Student: The target is an OmpR/PhoB-type domain-containing protein from Ktedonobacteraceae bacterium.

Target sequence: MSQQFKYFQLHPLLAETTHLILNYDQGILSLVVGEEILEQQLLSPSEMYVIDALLKNYPEYCPYEAVLAAMTGKSIDACREKVLWGLEEGTVDVVMRPVRNLLGRCRLKLRPFGIEIKSLVHMGYLLVPLKRKSGARVNFSTLERVEKK

Starting minibinder: MLTPRELARKNMDAFLEFFKKEGRLPGKPFEYYENEFREYFADFLEQKYPDVSEQDIDYAVYVFMQEFEEAEERVLRRR

The predicted pose of the binder on its target:
Amino acid sequence: MSQQFKYFQLHPLLAETTHLILNYDQGILSLVVGEEILEQQLLSPSEMYVIDALLKNYPEYCPYEAVLAAMTGKSIDACREKVLWGLEEGTVDVVMRPVRNLLGRCRLKLRPFGIEIKSLVHMGYLLVPLKRKSGARVNFSTLERVEKK
Amino acid sequence: MLTPRELARKNMDAFLEFFKKEGRLPGKPFEYYENEFREYFADFLEQKYPDVSEQDIDYAVYVFMQEFEEAEERVLRRR
């Protein structure tokens, strides 16, 4: 069987000389600069389909229904109907609950590439640069003292 | 030598108690907590366990988010 590859240049998420290569046959995502592979991750089929949906929608957010369709293999229209109903009823979190663990695994796989998945409440998910902790410093020392009692 | 799962499970209730006392739990959609609490829980673990690798912290955060609803329920029952 022939292998299928897709290239994603994702500027400005990644530098212009940097791209991702997704090998659909092997489920391998590679970070490449010039001809050098800097990072690789093995994806499960479900992770691959969801990550593919996220990458295809960049720089736009990936709507809830696109993630559901990627995970379940159901039509985008069927998934959109469920999402719209969930939004109307205030139950979109219930509709999206089956996706939570899979997205968590996708986040783990994308972190070595310097990419984070941000949840956009009531909309979907957006790929953003993974940032260093910015000094948003909740002081947990009070909790630590209480725990030691 | 705590595993990432043990790191998460040992710490998630205390973390949520802190936010309960601050009046920031409950009342928001899960997606909102998902953004805020991943970063805050990672920061909590980094402060408490400065020698634990980033990879183990990231996995512990993943475990916390998997178990978030159960932990939230436990914490909201307490006085």

Tutor: All structures and outcomes here are computed predictions, not lab measurements.

Student: What happens to binding when the binder takes Glu31 to Phe and Glu69 to Asp?

Tutor: It is predicted to rise, making this mutant the running best. Glu31 lies against the target's Ser119, whereas Phe31 reaches its Val92, Asp93, Val121 and His122, with a backbone hydrogen bond to Asp93. Asp69 keeps the salt bridges to the target's Arg97 and Arg100. A ring plausibly suits the valines, but neither mutation can take sole credit.

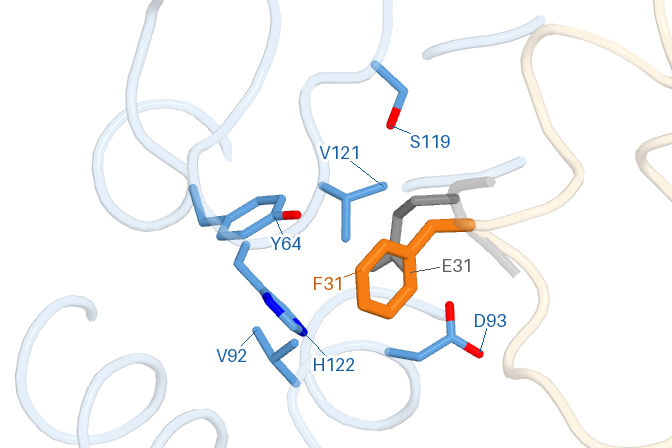
Glu31 to Phe, with the old side chain gray, the new one orange, and target residues including Val92, Asp93 and Val121 blue. Only one of the repeated predictions is pictured each time, with dashes for its possible hydrogen bonds; only those that persist from model to model count as bonds in the text.

Student: Does Phe18 to Trp outperform the running best?

Tutor: No, predicted binding is on par, so Phe18 stays. Both rings rest on the target's Val138, Phe140 and Leu143, and the extra bulk seems to add little.

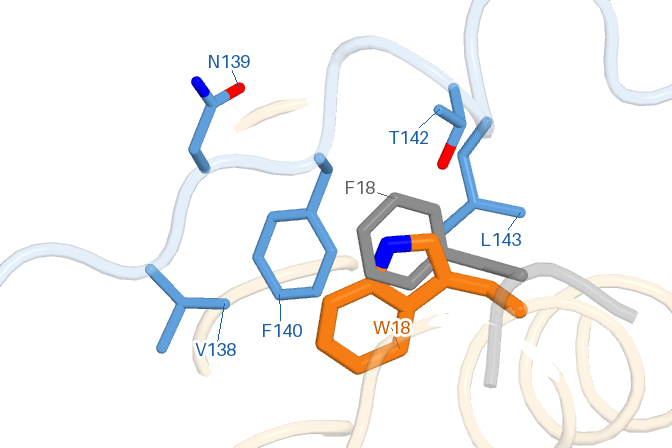
Phe18 to Trp beside the target's Val138, Phe140 and Leu143.

Student: What verdict would you give Asn35 to Ser?

Tutor: Unfavourable; predicted binding falls sharply. Asn35 sits against the target's Ser119 and hydrogen-bonds to its backbone, while serine hardly reaches it, probably being too short. The binder's Arg38 also loses its bond to the backbone of the target's Ile117.

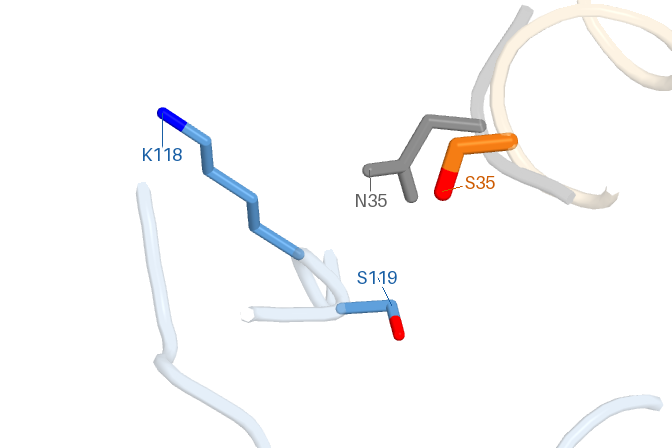
Asn35 to Ser near the target's Lys118 and Ser119.

Student: What happens with Ala14 to Ser?

Tutor: Binding is expected to stay put, so Ala14 remains. Alanine only grazes the target's Leu143, and serine merely brushes that residue and Glu147, so the hydroxyl finds no firm partner.

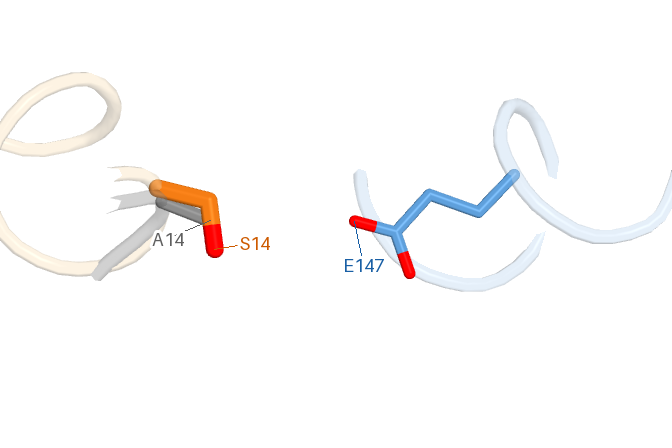
Ala14 to Ser with the target's Glu147.

Student: Does Phe31 to His with Phe44 to Leu beat the running best?

Tutor: No, it is predicted to bind far worse. Phe31 covers the target patch around Val92 and Val121, and Phe44 meets the target's Phe140 and Leu143. The mutant cannot be placed reliably, so its contacts are unknown. Weakening two hydrophobic contacts could explain the fall, but the blame cannot be divided.

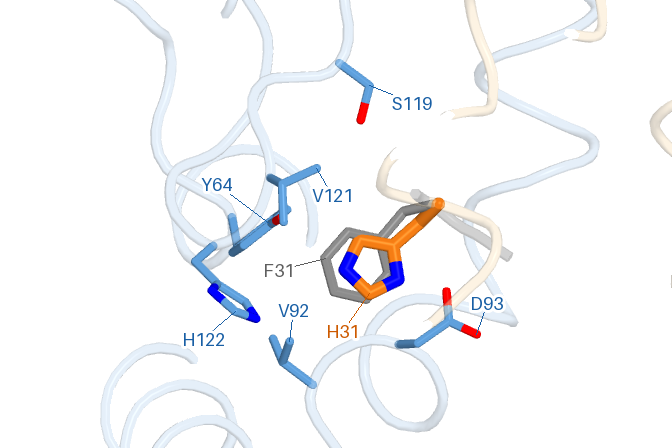
Phe31 to His, with the mutant laid onto the earlier pose, near the target's Val92, Asp93 and Val121.

Student: How would you judge Phe18 to Val?

Tutor: Neutral; modelled binding is flat, and valine is not kept. It gives up the target's Val138 and Phe140, retains Leu143 and picks up Thr142 and Val146. One set of contacts apparently offsets the other.

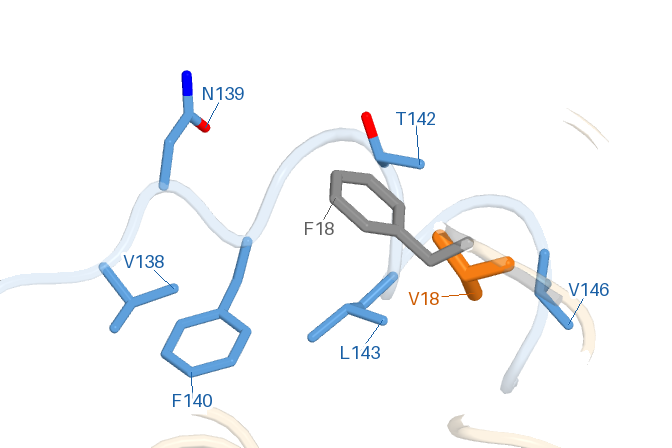
Phe18 to Val among the target's Val138, Phe140, Thr142, Leu143 and Val146.

Student: What does Gln66 to Thr do to binding?

Tutor: The prediction is about the same, so Gln66 stays. The shorter threonine nearly loses touch with the target's Asn101, while the binder's Tyr62 gains a hydrogen bond to that residue, perhaps compensating.

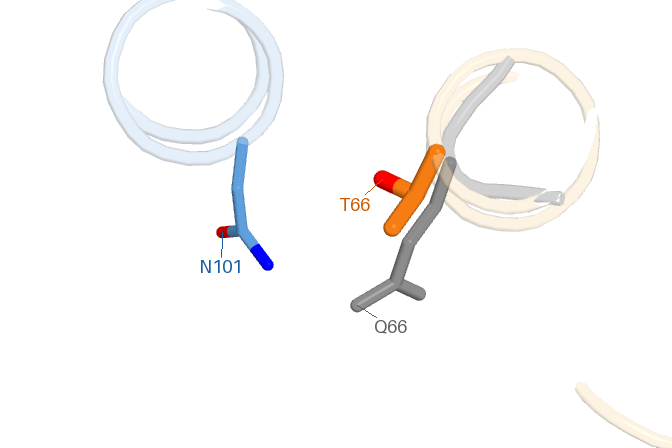
Gln66 to Thr beside the target's Asn101.

Student: Is it fair to say that Phe18 to Trp with Phe68 to Val outperforms the running best?

Tutor: Yes, it is predicted to bind better, and both mutations carry forward. Trp18 touches the same target residues as Phe18, and position 68 has no stable target contact either way. Since Trp18 alone is neutral, Val68 seems to matter, by itself or in combination. Elsewhere, the binder's Tyr32, Gln47 and Lys48 gain contacts with the target's His122, Arg137 and Glu147, respectively. The effect may be indirect; the contacts at the mutated positions don't explain it.

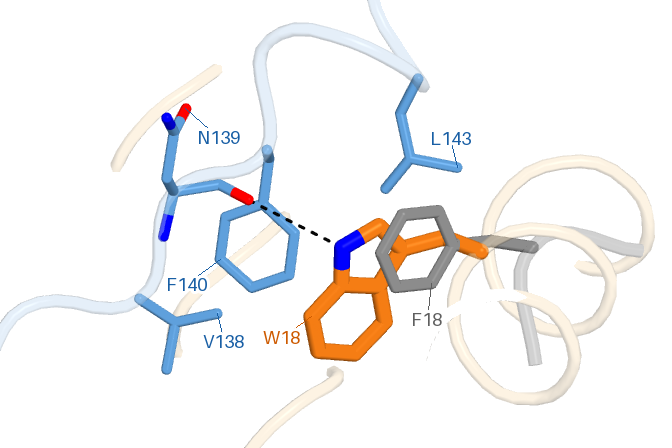
Phe18 to Trp against the target's Val138, Phe140 and Leu143.

Student: What is your verdict on Asp43 to Glu with Phe44 to Met?

Tutor: Neutral; predicted binding is level, and neither is adopted. Glu43 keeps contact with the target's Phe140 and adds Val138, hydrogen-bonding to its backbone. Met44 covers the target's Phe140 and Leu143 as phenylalanine does, suggesting that a flexible hydrophobic chain can stand in for the ring.

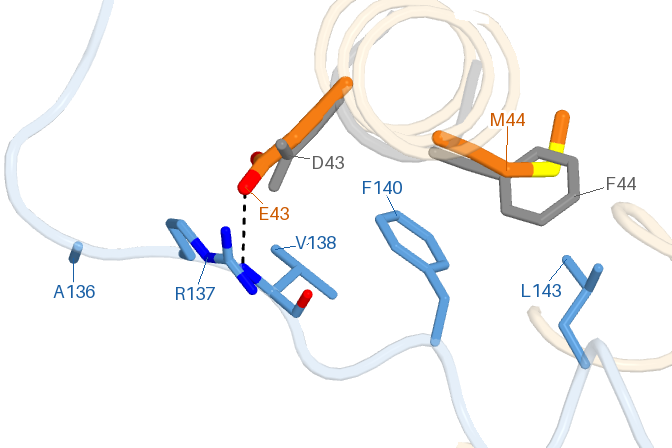
Asp43 to Glu and Phe44 to Met by the target's Val138, Phe140 and Leu143.

Student: What happens with Asp43 to Glu alone?

Tutor: Binding is expected to hold steady, so Asp43 remains. The longer chain adds the target's Arg137 and Val138 to its Phe140 contact, but the binder's Gln47 leaves Arg137. Extra contacts at one position need not improve the whole interface.

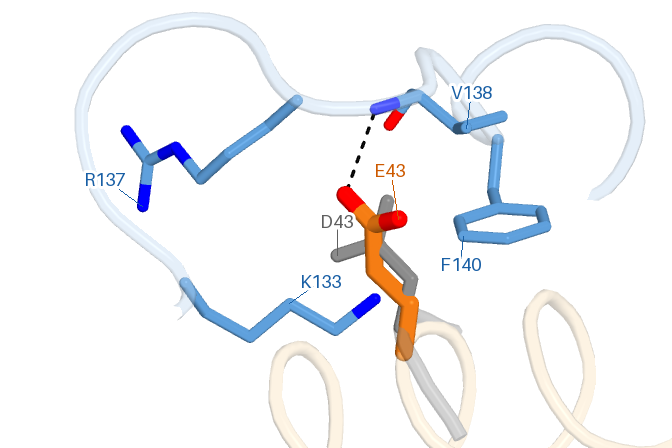
Asp43 to Glu near the target's Arg137, Val138 and Phe140.

Student: Does Asn11 to Ser with Tyr62 to His improve on the running best?

Tutor: No, computed binding is much weaker. Position 11 loses only a faint contact with the target's Glu147. His62 still lies on the target's Gly104, Arg105 and Leu108, but lacks tyrosine's hydrogen bond to Asn101. That loss is a plausible cause, though neither mutation is tested separately.

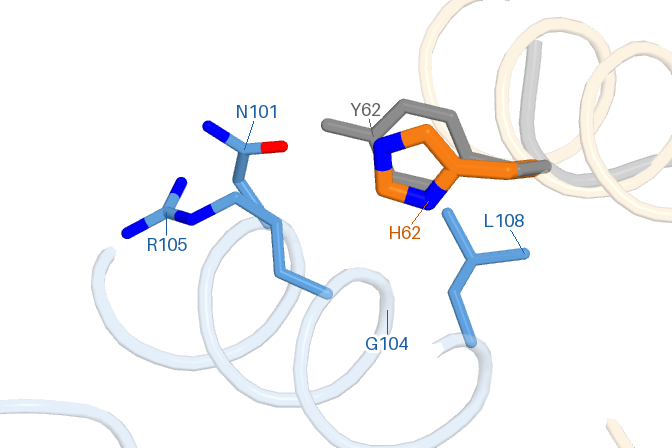
Tyr62 to His with the target's Asn101, Gly104, Arg105 and Leu108.

Student: What verdict does Leu76 to Arg get?

Tutor: Favourable; predicted binding rises, and this becomes the running best. Leucine has no lasting target contact, while arginine lies against the target's Val94, probably thanks to its length. The binder's Trp18 and Glu22 also gain hydrogen bonds to the target's Thr142. Other contacts disappear, including the salt bridge from the binder's Glu34 to the target's Arg107, so the benefit may reflect a wider adjustment.

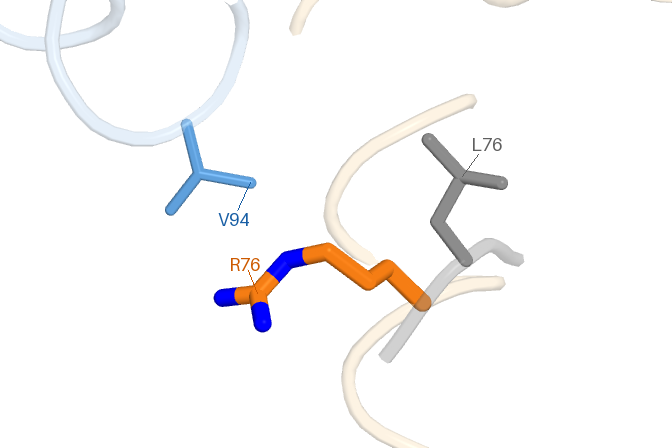
Leu76 to Arg near the target's Val94, with the old binder laid onto the new pose.

Student: How does binding respond to Met12 to Lys?

Tutor: It is predicted to stay put, and Met12 is retained. Neither side chain holds a contact with the target. The binder's Glu34 regains its bridge to the target's Arg107, without evident benefit.

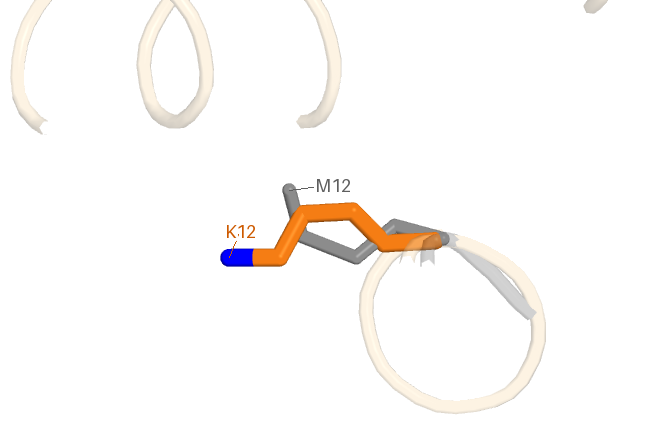
Met12 to Lys, with no target residue close enough to draw.

Student: With Arg76 in place, does Asp43 to Glu plus Phe44 to Met outperform the running best?

Tutor: No, the prediction is again on par, and the pair is left out. Asp43 now already bonds to the backbone of the target's Val138 and forms a salt bridge with its Arg137. Glu43 keeps that backbone bond but touches Arg137 without the bridge, while Met44 preserves phenylalanine's contacts.

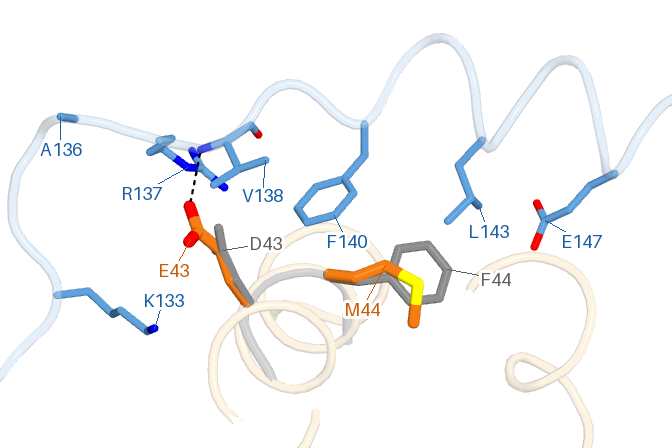
Asp43 to Glu and Phe44 to Met beside the target's Arg137, Val138, Phe140 and Leu143.

Student: How would you rate Phe15 to Leu with Tyr40 to Asp?

Tutor: Unfavourable; modelled binding drops steeply. Leu15 loses phenylalanine's contact with the target's Leu143, and Asp40 only skims the target's Val138, where tyrosine rests. Hydrogen bonds to the target's Thr142 and Val138 vanish too. Smaller side chains, one of them charged, probably suit this hydrophobic surface poorly, though either mutation could dominate.

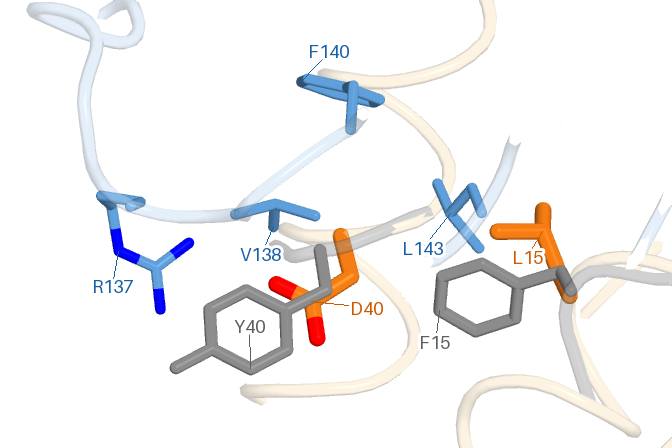
Tyr40 to Asp and Phe15 to Leu near the target's Val138, Phe140 and Leu143.

Student: What happens with Asp69 to Glu?

Tutor: Binding is predicted to go down, so Asp69 stays. Aspartate bridges the target's Arg97 and Arg100, whereas glutamate holds only Arg100, and the binder's Pro29 and Phe31 also shed contacts. Glu69 reaches both arginines in the starting design, so the shorter acid's advantage may depend on the surrounding mutations.

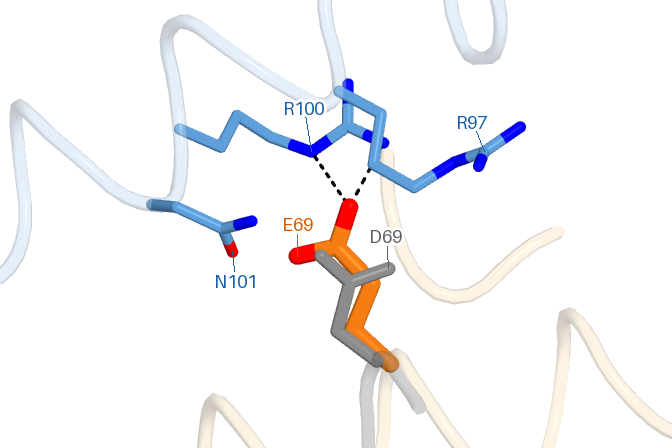
Asp69 to Glu with the target's Arg97 and Arg100.

Student: Which design is best overall?

Tutor: The one carrying Phe18 to Trp, Glu31 to Phe, Phe68 to Val, Glu69 to Asp and Leu76 to Arg. It is predicted to bind far better than the start, with a confidently modelled interface.

Its sequence: MLTPRELARKNMDAFLEWFKKEGRLPGKPFFYYENEFREYFADFLEQKYPDVSEQDIDYAVYVFMQEVDEAEERVRRRR

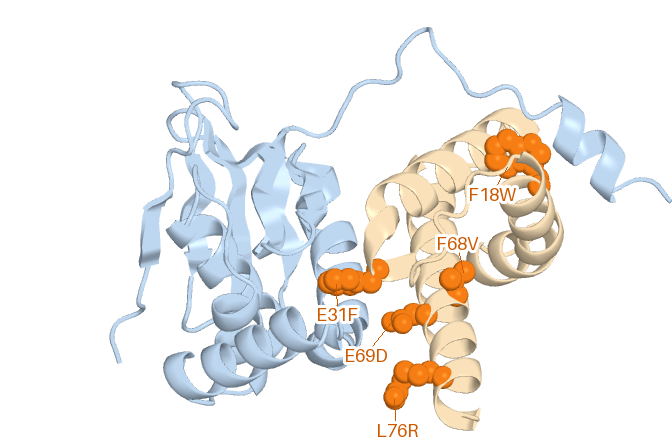
The final complex, with the target pale blue, the binder pale orange and side chains that differ from the start as orange spheres.

Student: What does this target want from a binder?

Tutor: The predictions favour hydrophobic cover in two places. The binder's Phe31 and Tyr32 occupy the patch around the target's Val92, while its Phe15, Trp18, Tyr40 and Phe44 cover the target's Val138, Phe140 and Leu143. There is some latitude: position 18 accepts Phe, Trp or Val, 43 takes either acid, and 44 tolerates Met alongside Glu43.

For polar contacts, they favour the appropriate reach: Asn35 to the backbone of the target's Ser119, Tyr62 to its Asn101, and Asp69 to its Arg97 and Arg100. They also favour a long arginine at binder position 76 and, together with Trp18, a small valine at 68.

They argue against shortening Asn35 to Ser or lengthening Asp69 to Glu in the final design. They also disfavour the binder pairs His31 with Leu44, Ser11 with His62, and Leu15 with Asp40, each of which removes at least one phenylalanine or tyrosine from the interface.